Our target is a RanBP2-type domain-containing protein from Ferrimonas: MDSYVELYRAANMIEAHAVKGYLEQHGILVRVLGEALGGAAGELPVESQEVRLLVERRHQSEALTLLQRYQQELAPWQCAACGEQNDGHFEVCWRCGAEPEA

Our starting binder is a nanobody of 119 residues: EVQLVESGGGLVQPGRSLTLSCAASGFTVIYNAMGWYRQAPGKQRELVAAIADDYRYYADSVKGRFTISRDNAKNSIYLQMNSLRPEDTALYYCARLYHTDSYPMTIVWGQGTQVTVSS

Co-folded model of the target and the binder:
């Protein structure tokens, strides 16, 4: 069995599915961890709801090339206005549009 | 040039329905995360609904009443709003939430369309 490897961790399901759609348009199958759990089994606790994108190992290098901007590690941040966790690459909160605190 | 043009807002009575439309140009909606935000006077802007690939998100306050959809041929997204309440009164913005060619990521907004739910 080809192993699936973690490609990227998204801040939310919306981001995860946007990245998934992009990679699949380029022929790379992506699995989103958490989507299957919500549909068939018990729910994960809110604090452990990390949205992981996985690809087959043979596609990892190509997938990373397509997502070059995600190679820069930026610290995630929590929105002071609504409490939502944001990927470090977001200039504003995805949930409410508020800017991060200085 | 990226443009988002909202339409379909108006004044309606509680319990009625409205459909908002957003026509996009300068990019293809199918390859982007698109959504509807709203901002009521004196309130923080909030994401109401989003669509990305096959995934649809709804804020808890609108689940079961609002439906987001996409028409790829018209490069447009829609928000069907049923069972409207006075609390849904807000300026509604079409937005591109996520685009894989941006760095750092930002949200692109339309001009907004006003929805007013009042007796």
């Amino acid at each position: 069995m080809d192993s699936y490897v973690e490609l990227y961790r998204a801040a939310n399901m919306i981001e995860a599915h946007a990245v998934k759609g992009y990679l699949e348009q380029h022929g790379i199958l992506v699995r989103v961890l958490g989507e299957a759990l919500g549909g068939a089994a018990g729910e994960l606790p809110v604090e452990s709801q990390e949205v992981r994108l996985l690809v087959e190992r043979r596609h990892q290098s190509e997938a990373l090339t397509l997502l070059q901007r995600y190679q820069q590690e930026l610290a995630p941040w929590q929105c002071a206005a609504c409490g939502e966790q944001n990927d470090g690459h977001f200039e504003v909160c995805w949930r409410c549009g508020a800017e991060p605190e200085a | 040039e990226v443009q988002l043009v909202e339409s379909g807002g108006g004044l309606v009575q509680p319990g009625r329905s409205l459909t908002l439309s957003c026509a996009a140009s300068g990019f293809t909606v199918i390859y982007n995360a698109m959504g509807w935000y709203r901002q009521a006077p004196g309130k923080q802007r909030e994401l109401v609904a989003a669509i990305a690939d096959d995934y649809r998100y709804y804020a808890d306050s609108v689940k079961g009443r609002f439906t987001i959809s996409r028409d790829n041929a018209k490069n447009s997204i829609y928000l069907q709003m049923n069972s409207l309440r006075p609390e849904d009164t807000a300026l509604y913005y079409c937005a591109r939430l996520y685009h894989t060619d941006s760095y750092p990521m930002t949200i692109v907004w339309g001009q907004g369309t006003q929805v007013t739910v009042s007796s």

Let's look at the site, numbering each chain sequentially rather than by an antibody scheme. On one side, the target offers a helix running through Met13, Ile14, His17, Ala18 and Tyr22, which the nanobody meets with its three binding loops, the CDRs. On the other, a target loop from His89 to Gly97 meets CDR3 and the framework. Keep in mind that every structure and binding outcome here is computed, and none is measured.

## Trial 1: Position 31

We begin with p.Tyr31Asp, and predicted binding worsens. In the parent sequence, meaning our best design so far, this CDR1 tyrosine rests against target Gln25. The variant cannot be placed reliably on the target, so we can't tell whether the missing ring or the added charge is responsible.

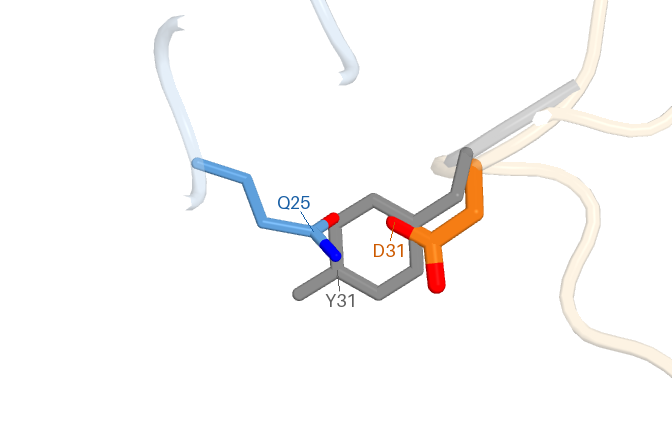
Here p.Tyr31Asp is laid onto the parent's pose near target Gln25, with the old side chain gray, the new one orange and target residues blue. Only one of the repeated predictions is pictured each time, with dashes for its possible hydrogen bonds; the discussion ignores those that don't recur across predictions.

## Trial 2: Position 100

For p.Thr100Asp, computed affinity falls relative to the parent sequence. Thr100, in CDR3, lies against target Tyr22, and with aspartate no convincing complex emerges. Perhaps a charge is costly beside that aromatic ring. We keep threonine.

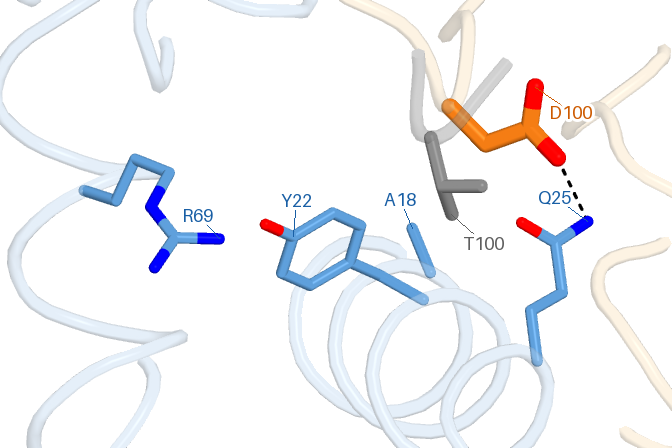
The p.Thr100Asp mutation is shown with target Ala18, Tyr22, Gln25 and Arg69.

## Trial 3: Positions 102 and 107

For p.Ser102Ile + p.Ile107Leu, modelled binding is steady. In CDR3, Ser102 grazes target Arg69, while isoleucine finds no lasting partner. Binder residue 107 trades target Val92 for Glu91 and Glu99. As the pose shifts, framework Tyr37 picks up target Val92, but binder Met105 loses a backbone hydrogen bond to target His89. The exchanges seem to cancel, and the parent sequence stays.

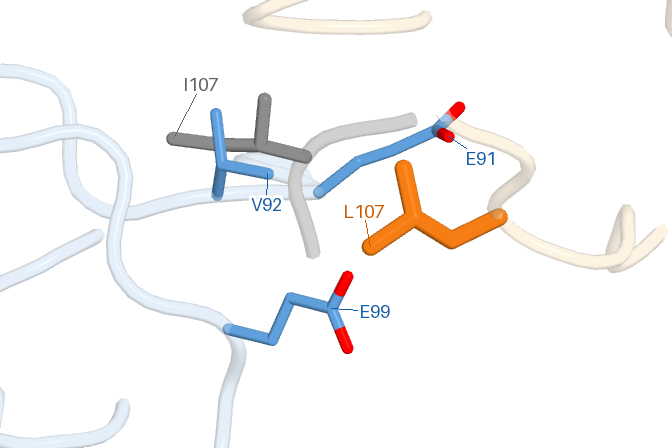
Here is p.Ile107Leu with target Glu91, Val92 and Glu99, the old binder laid onto the new pose.

## Trial 4: Positions 100 and 101

The thing to know about p.Thr100Tyr + p.Asp101Gln is that it weakens the predicted interaction. Originally, binder Thr100 touches target Tyr22, and binder Asp101 just reaches target Arg69. The variant has no dependable pose. Added bulk or the loss of a weak charge attraction could each matter, and we take neither mutation forward.

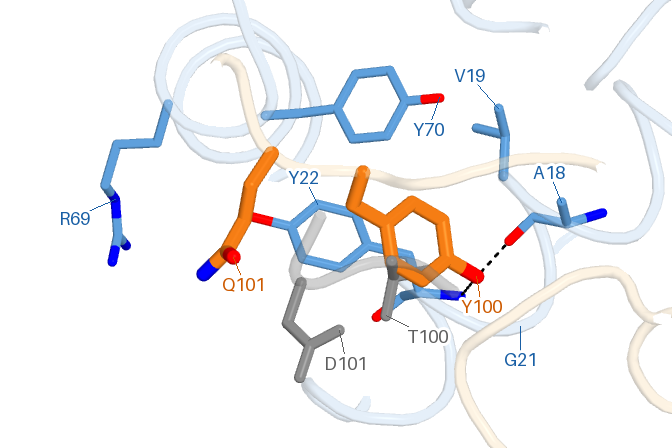
The pair p.Thr100Tyr + p.Asp101Gln appears with target Ala18, Tyr22, Arg69 and Tyr70.

## Trial 5: Positions 52 and 97

The way I see it, p.Ala52Ile + p.Leu97Ile is a non-event for predicted binding. CDR2 residue 52 still meets target His17, while CDR3 residue 97 lets go of target Ile14. The pose moves, bringing binder Tyr103 onto target Tyr22 and taking binder Tyr31 off target Gln25. With no net benefit, we keep the parent sequence.

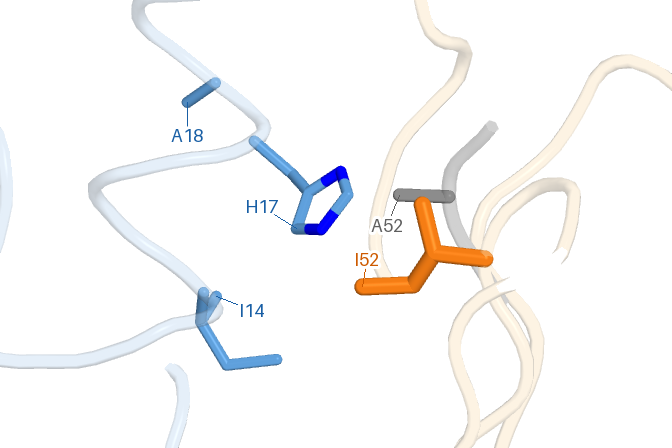
This is p.Ala52Ile beside target Ile14, His17 and Ala18.

## Trial 6: Position 100

Applied to the parent sequence, p.Thr100Tyr alone is predicted to disfavor binding. Threonine's contact with target Tyr22 again gives way to an uncertain pose, so this mutation hurts even without a change at binder position 101. Since aspartate also fares worse, I infer that a small, neutral side chain suits this spot. Threonine stays.

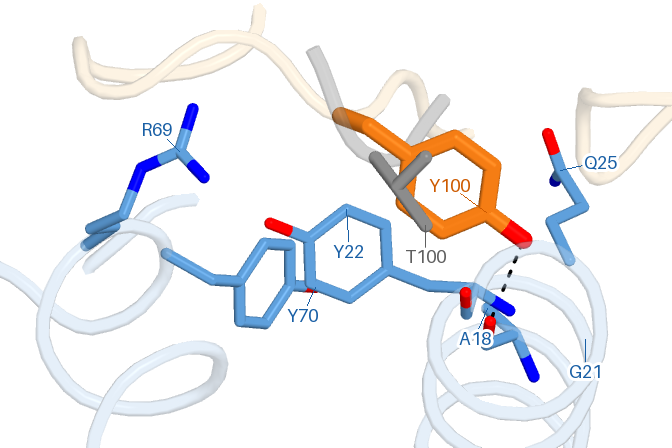
We see p.Thr100Tyr among target Ala18, Gly21, Tyr22 and Gln25.

## Trial 7: Positions 55 and 103

Next comes p.Tyr55Glu + p.Tyr103Gly, and computed binding worsens. Tyr55 in CDR2 covers target Met13, Ile14 and His17, while Tyr103 in CDR3 leans on target Arg69 and His89. Removing both rings plausibly costs packing, but without a trustworthy pose or separate mutations, we can't divide the blame. We drop both changes.

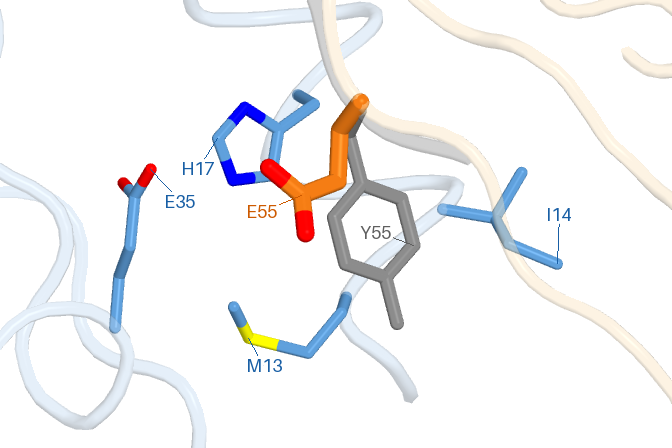
Here p.Tyr55Glu is laid onto the parent's pose beside target Met13, Ile14, His17 and Glu35.

## Trial 8: Positions 55 and 99

For p.Tyr55Asp + p.His99Phe, predicted affinity rises above that of the parent sequence. Binder Asp55 gives up target Ile14, keeps Met13 and now hydrogen-bonds to His17. In CDR3, where histidine has no consistent partner, Phe99 settles against target Ala18. The pose shifts, and binder Tyr57 gains target Met13 and Trp94.

A new hydrogen bond and a nonpolar ring over alanine's methyl group could both help, though neither is tested alone. This becomes the parent sequence.

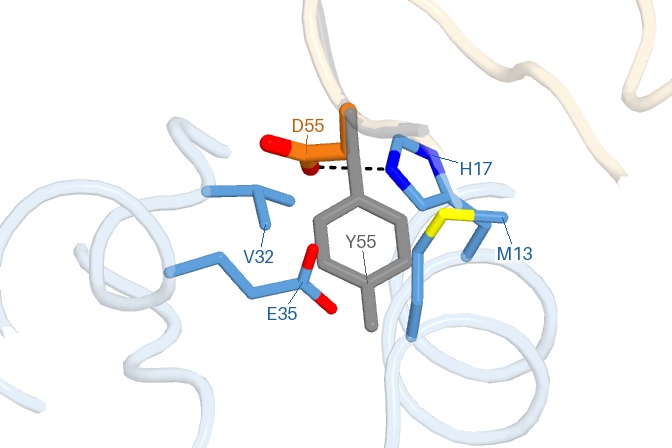
This is p.Tyr55Asp with target Met13, His17, Val32 and Glu35, the old binder laid onto the new pose.

## Trial 9: Position 56

For p.Arg56Lys, expected binding is steady. This CDR2 arginine only brushes target Met13, and lysine makes no persistent contact. Swapping one positive side chain for another at the rim apparently matters little, so we retain arginine.

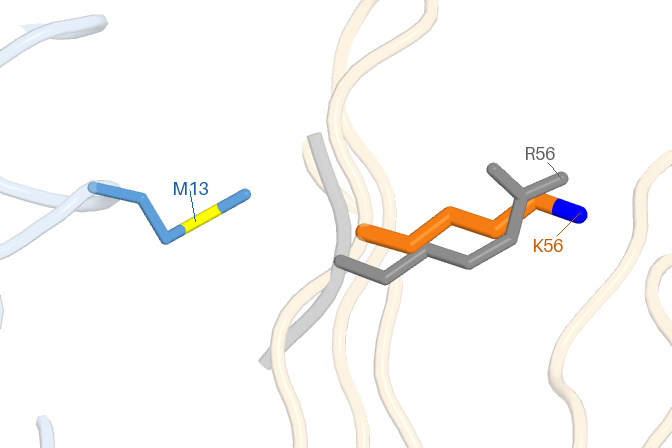
The p.Arg56Lys mutation is drawn beside target Met13.

## Trial 10: Positions 55 and 104

What to know about p.Asp55Asn + p.Pro104Arg is that it strengthens the modelled interaction. Binder residue 55 loses its packing and hydrogen bond, and now only skims target His17, Val32 and Gly42. In CDR3, proline's contact with target His89 is replaced by arginine's with target Leu74 and Glu91. In the shifted pose, binder Tyr57 hydrogen-bonds to target His17.

A long, positive side chain near a glutamate is an appealing explanation, but removing aspartate's charge may also contribute. Both mutations enter the parent sequence.

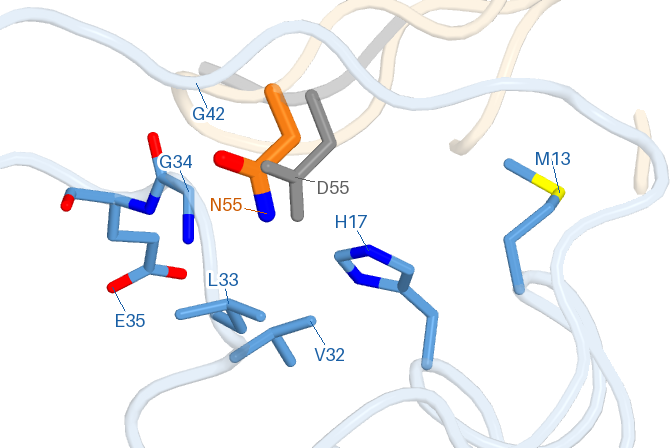
We see p.Asp55Asn with target Met13, His17, Val32, Glu35 and Gly42.

## Trial 11: Position 33

As I read it, p.Ala33Ile is a large gain for predicted binding. Alanine at this CDR1 position has no stable contact, whereas isoleucine reaches target His17. The pose adjusts: binder Tyr57 leaves that histidine, binder Asp53 returns to it, and binder Asn55 meets target Met13.

This time a single mutation earns the credit. The larger, branched side chain probably fills space against the helix that alanine leaves empty. We carry it forward.

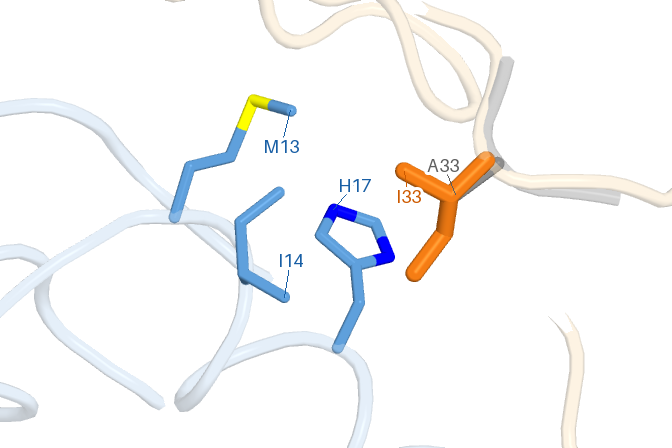
Here is p.Ala33Ile facing target Met13, Ile14 and His17.

## Trial 12: Positions 50 and 57

Applied to the new parent sequence, p.Ala50Gly + p.Tyr57Gly is binding-neutral in the prediction. In CDR2, residue 50 touches the target only lightly either way, while residue 57 loses its packing against target Met13 and Trp94. Framework Tyr37 gains target Arg95, but the contacts don't really explain why losing a whole ring is tolerated. Neither glycine is kept.

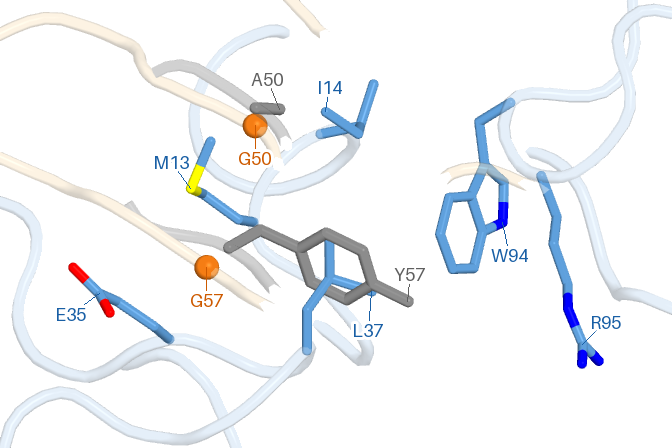
The pair p.Ala50Gly + p.Tyr57Gly appears with target Met13, Ile14, Glu35, Leu37 and Trp94.

## Trial 13: Positions 57 and 99

Now we turn to p.Tyr57Phe + p.Phe99Tyr, and modelled binding worsens. Binder residue 57 keeps target Met13 but loses Trp94. Binder Tyr99 adds a hydrogen bond to the backbone of target Ala18 and spreads onto Gly21, Tyr22 and Gln25.

But consider binder Tyr103, which in the parent sequence now occupies that same patch. It loses its hold on target Ala18 and Gly21, suggesting that the two tyrosines compete. We leave this pair behind.

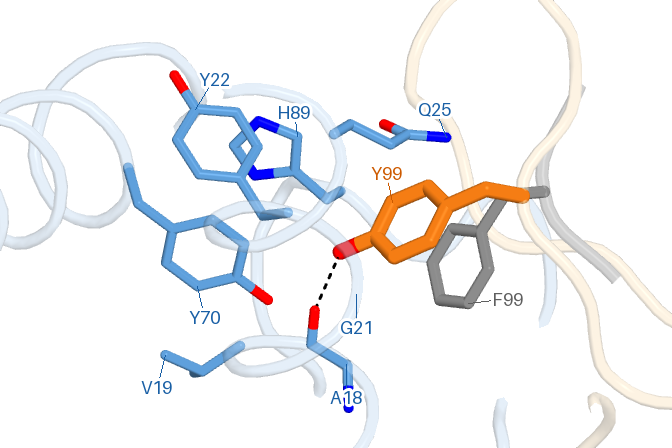
This is p.Phe99Tyr with target Ala18, Gly21, Tyr22 and Gln25.

## Trial 14: Position 105

For p.Met105Val, expected affinity falls relative to the parent sequence. This CDR3 residue keeps its backbone hydrogen bonds to target His89 and Glu91 and its contact with Phe90, but valine no longer reaches target Val92 or Trp94. Binder Leu97 and Tyr103 also lose contacts on the helix. Methionine's long, flexible side chain seems to matter, and it stays.

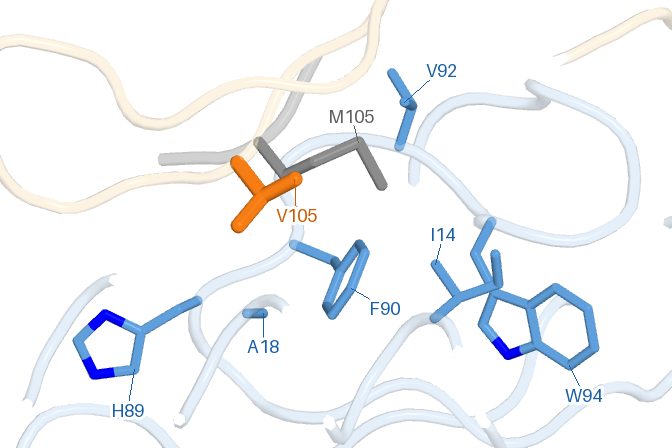
We see p.Met105Val beside target His89, Phe90, Val92 and Trp94.

## Trial 15: Positions 33 and 104

For p.Ile33Met + p.Arg104Ala, computed binding is lower. Binder Met33 adds target Met13 and Ile14 to the His17 contact, while binder Ala104 keeps target Glu91 but loses Leu74 and His89. Binder Tyr103 also loses its hydrogen bonds to the helix backbone, gaining one to target Gln25. The CDR3 losses may outweigh the gains, though either mutation could be responsible. We keep neither.

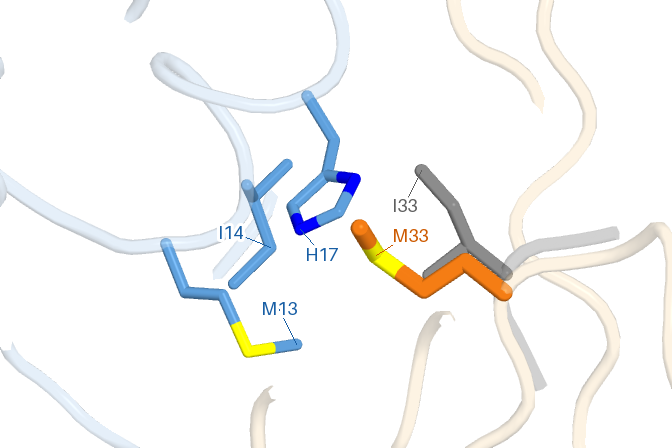
The p.Ile33Met mutation is shown with target Met13, Ile14 and His17.

## Trial 16: Positions 52 and 103

The thing to know about p.Ala52Ser + p.Tyr103Trp is that it greatly weakens the predicted interaction. Binder Ser52 adds a hydrogen bond to target His17. Tryptophan, however, gives up tyrosine's hydrogen bonds to the backbone of target Ala18 and Tyr22, bonding instead to that of Leu66. The pose shifts, and CDR2 loses contacts through Asp53 and Asn55. I suspect the larger ring reseats the binder, although serine's part isn't isolated. The parent sequence stands.

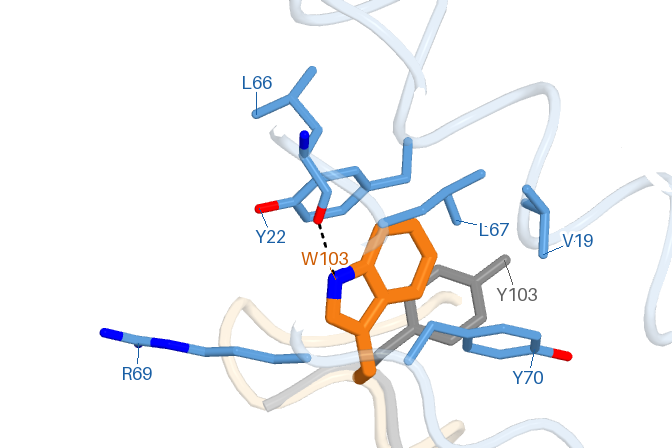
Here is p.Tyr103Trp with target Val19, Tyr22, Leu66 and Tyr70, the old binder laid onto the new pose.

## Trial 17: Position 103

The way I see it, p.Tyr103Gly is a large loss for modelled binding. Besides making those hydrogen bonds, the tyrosine lies across target Ala18, Gly21, Tyr22, Gln25 and Tyr70. Glycine merely grazes target His89. The target's small alanine and glycine probably let a ring approach the helix backbone closely, and this mutation leaves that opening unused. Tyrosine stays.

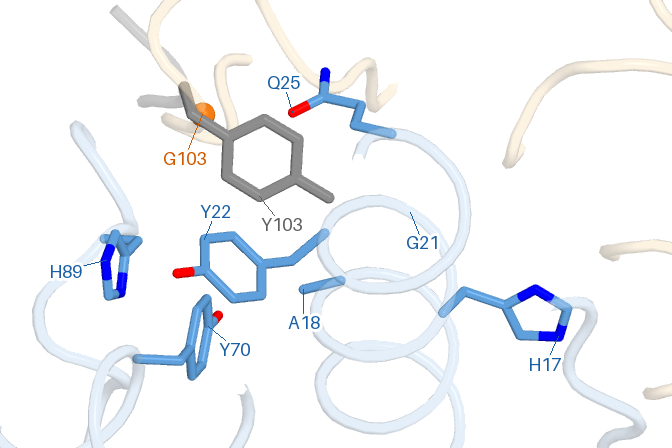
We see p.Tyr103Gly with target Ala18, Gly21, Tyr22, Gln25, Tyr70 and His89.

## Trial 18: Positions 99 and 107

Applied to the parent sequence, p.Phe99Leu + p.Ile107Met is predicted to disfavor binding strongly. Both CDR3 residues actually touch more: Leu99 extends from target Ala18 to Val19, Tyr22 and Tyr70, and binder Met107 adds target Trp94 to Val92. But the pose shifts, and binder Asn55 loses target Met13 and Val32. Local gains may come at the expense of the overall fit, and we adopt neither mutation.

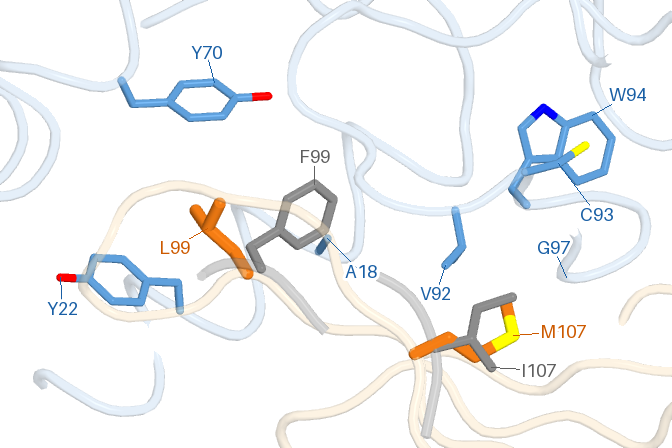
The pair p.Phe99Leu + p.Ile107Met appears with target Ala18, Tyr22, Val92 and Trp94, the old binder laid onto the new pose.

## What this target wants

Our best design is the one from trial 11, carrying p.Ala33Ile + p.Tyr55Asn + p.His99Phe + p.Pro104Arg. It has a confidently modelled interface and is predicted to bind far better than the start.

Here is its sequence: EVQLVESGGGLVQPGRSLTLSCAASGFTVIYNIMGWYRQAPGKQRELVAAIADDNRYYADSVKGRFTISRDNAKNSIYLQMNSLRPEDTALYYCARLYFTDSYRMTIVWGQGTQVTVSS

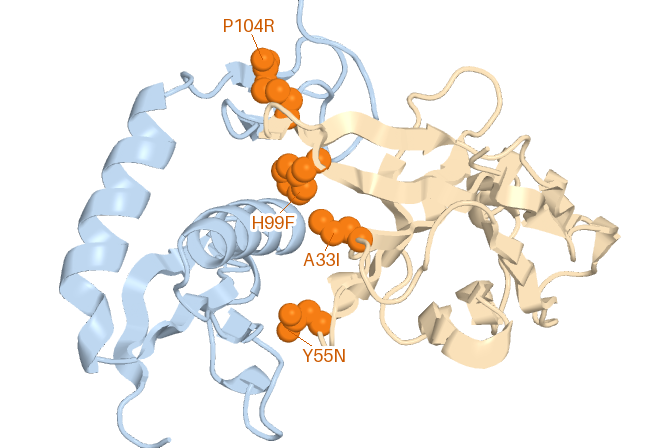
The whole complex shows the target in pale blue and the binder in pale orange, with side chains that differ from the start as orange spheres.

So what should you take home? Along the target helix, the predictions favor isoleucine at binder position 33, against target His17, and tyrosine at binder position 103, packing over target Ala18 and Gly21 while hydrogen-bonding to the backbone. On the target loop, they favor a long, nonpolar methionine at binder position 105, reaching target Phe90, Val92 and Trp94. Single mutations support all three choices. Framework Tyr37 and Leu47 also hydrogen-bond to that loop's backbone, though neither is varied here.

From paired mutations, and so less certainly, the predictions favor a nonpolar Phe99 over target Ala18, a small, polar Asn55 near target His17, and a long, positive Arg104 beside target Glu91. Binder positions 50, 56 and 57 appear more forgiving.

They argue against shrinking binder residue 103 or 105 and, in the starting design, against aspartate at 31 or 100 and tyrosine at 100. Be wary, too, of side chains that gain contacts while their neighbors lose them. The designs these predictions favor hold the target's helix and loop at the same time.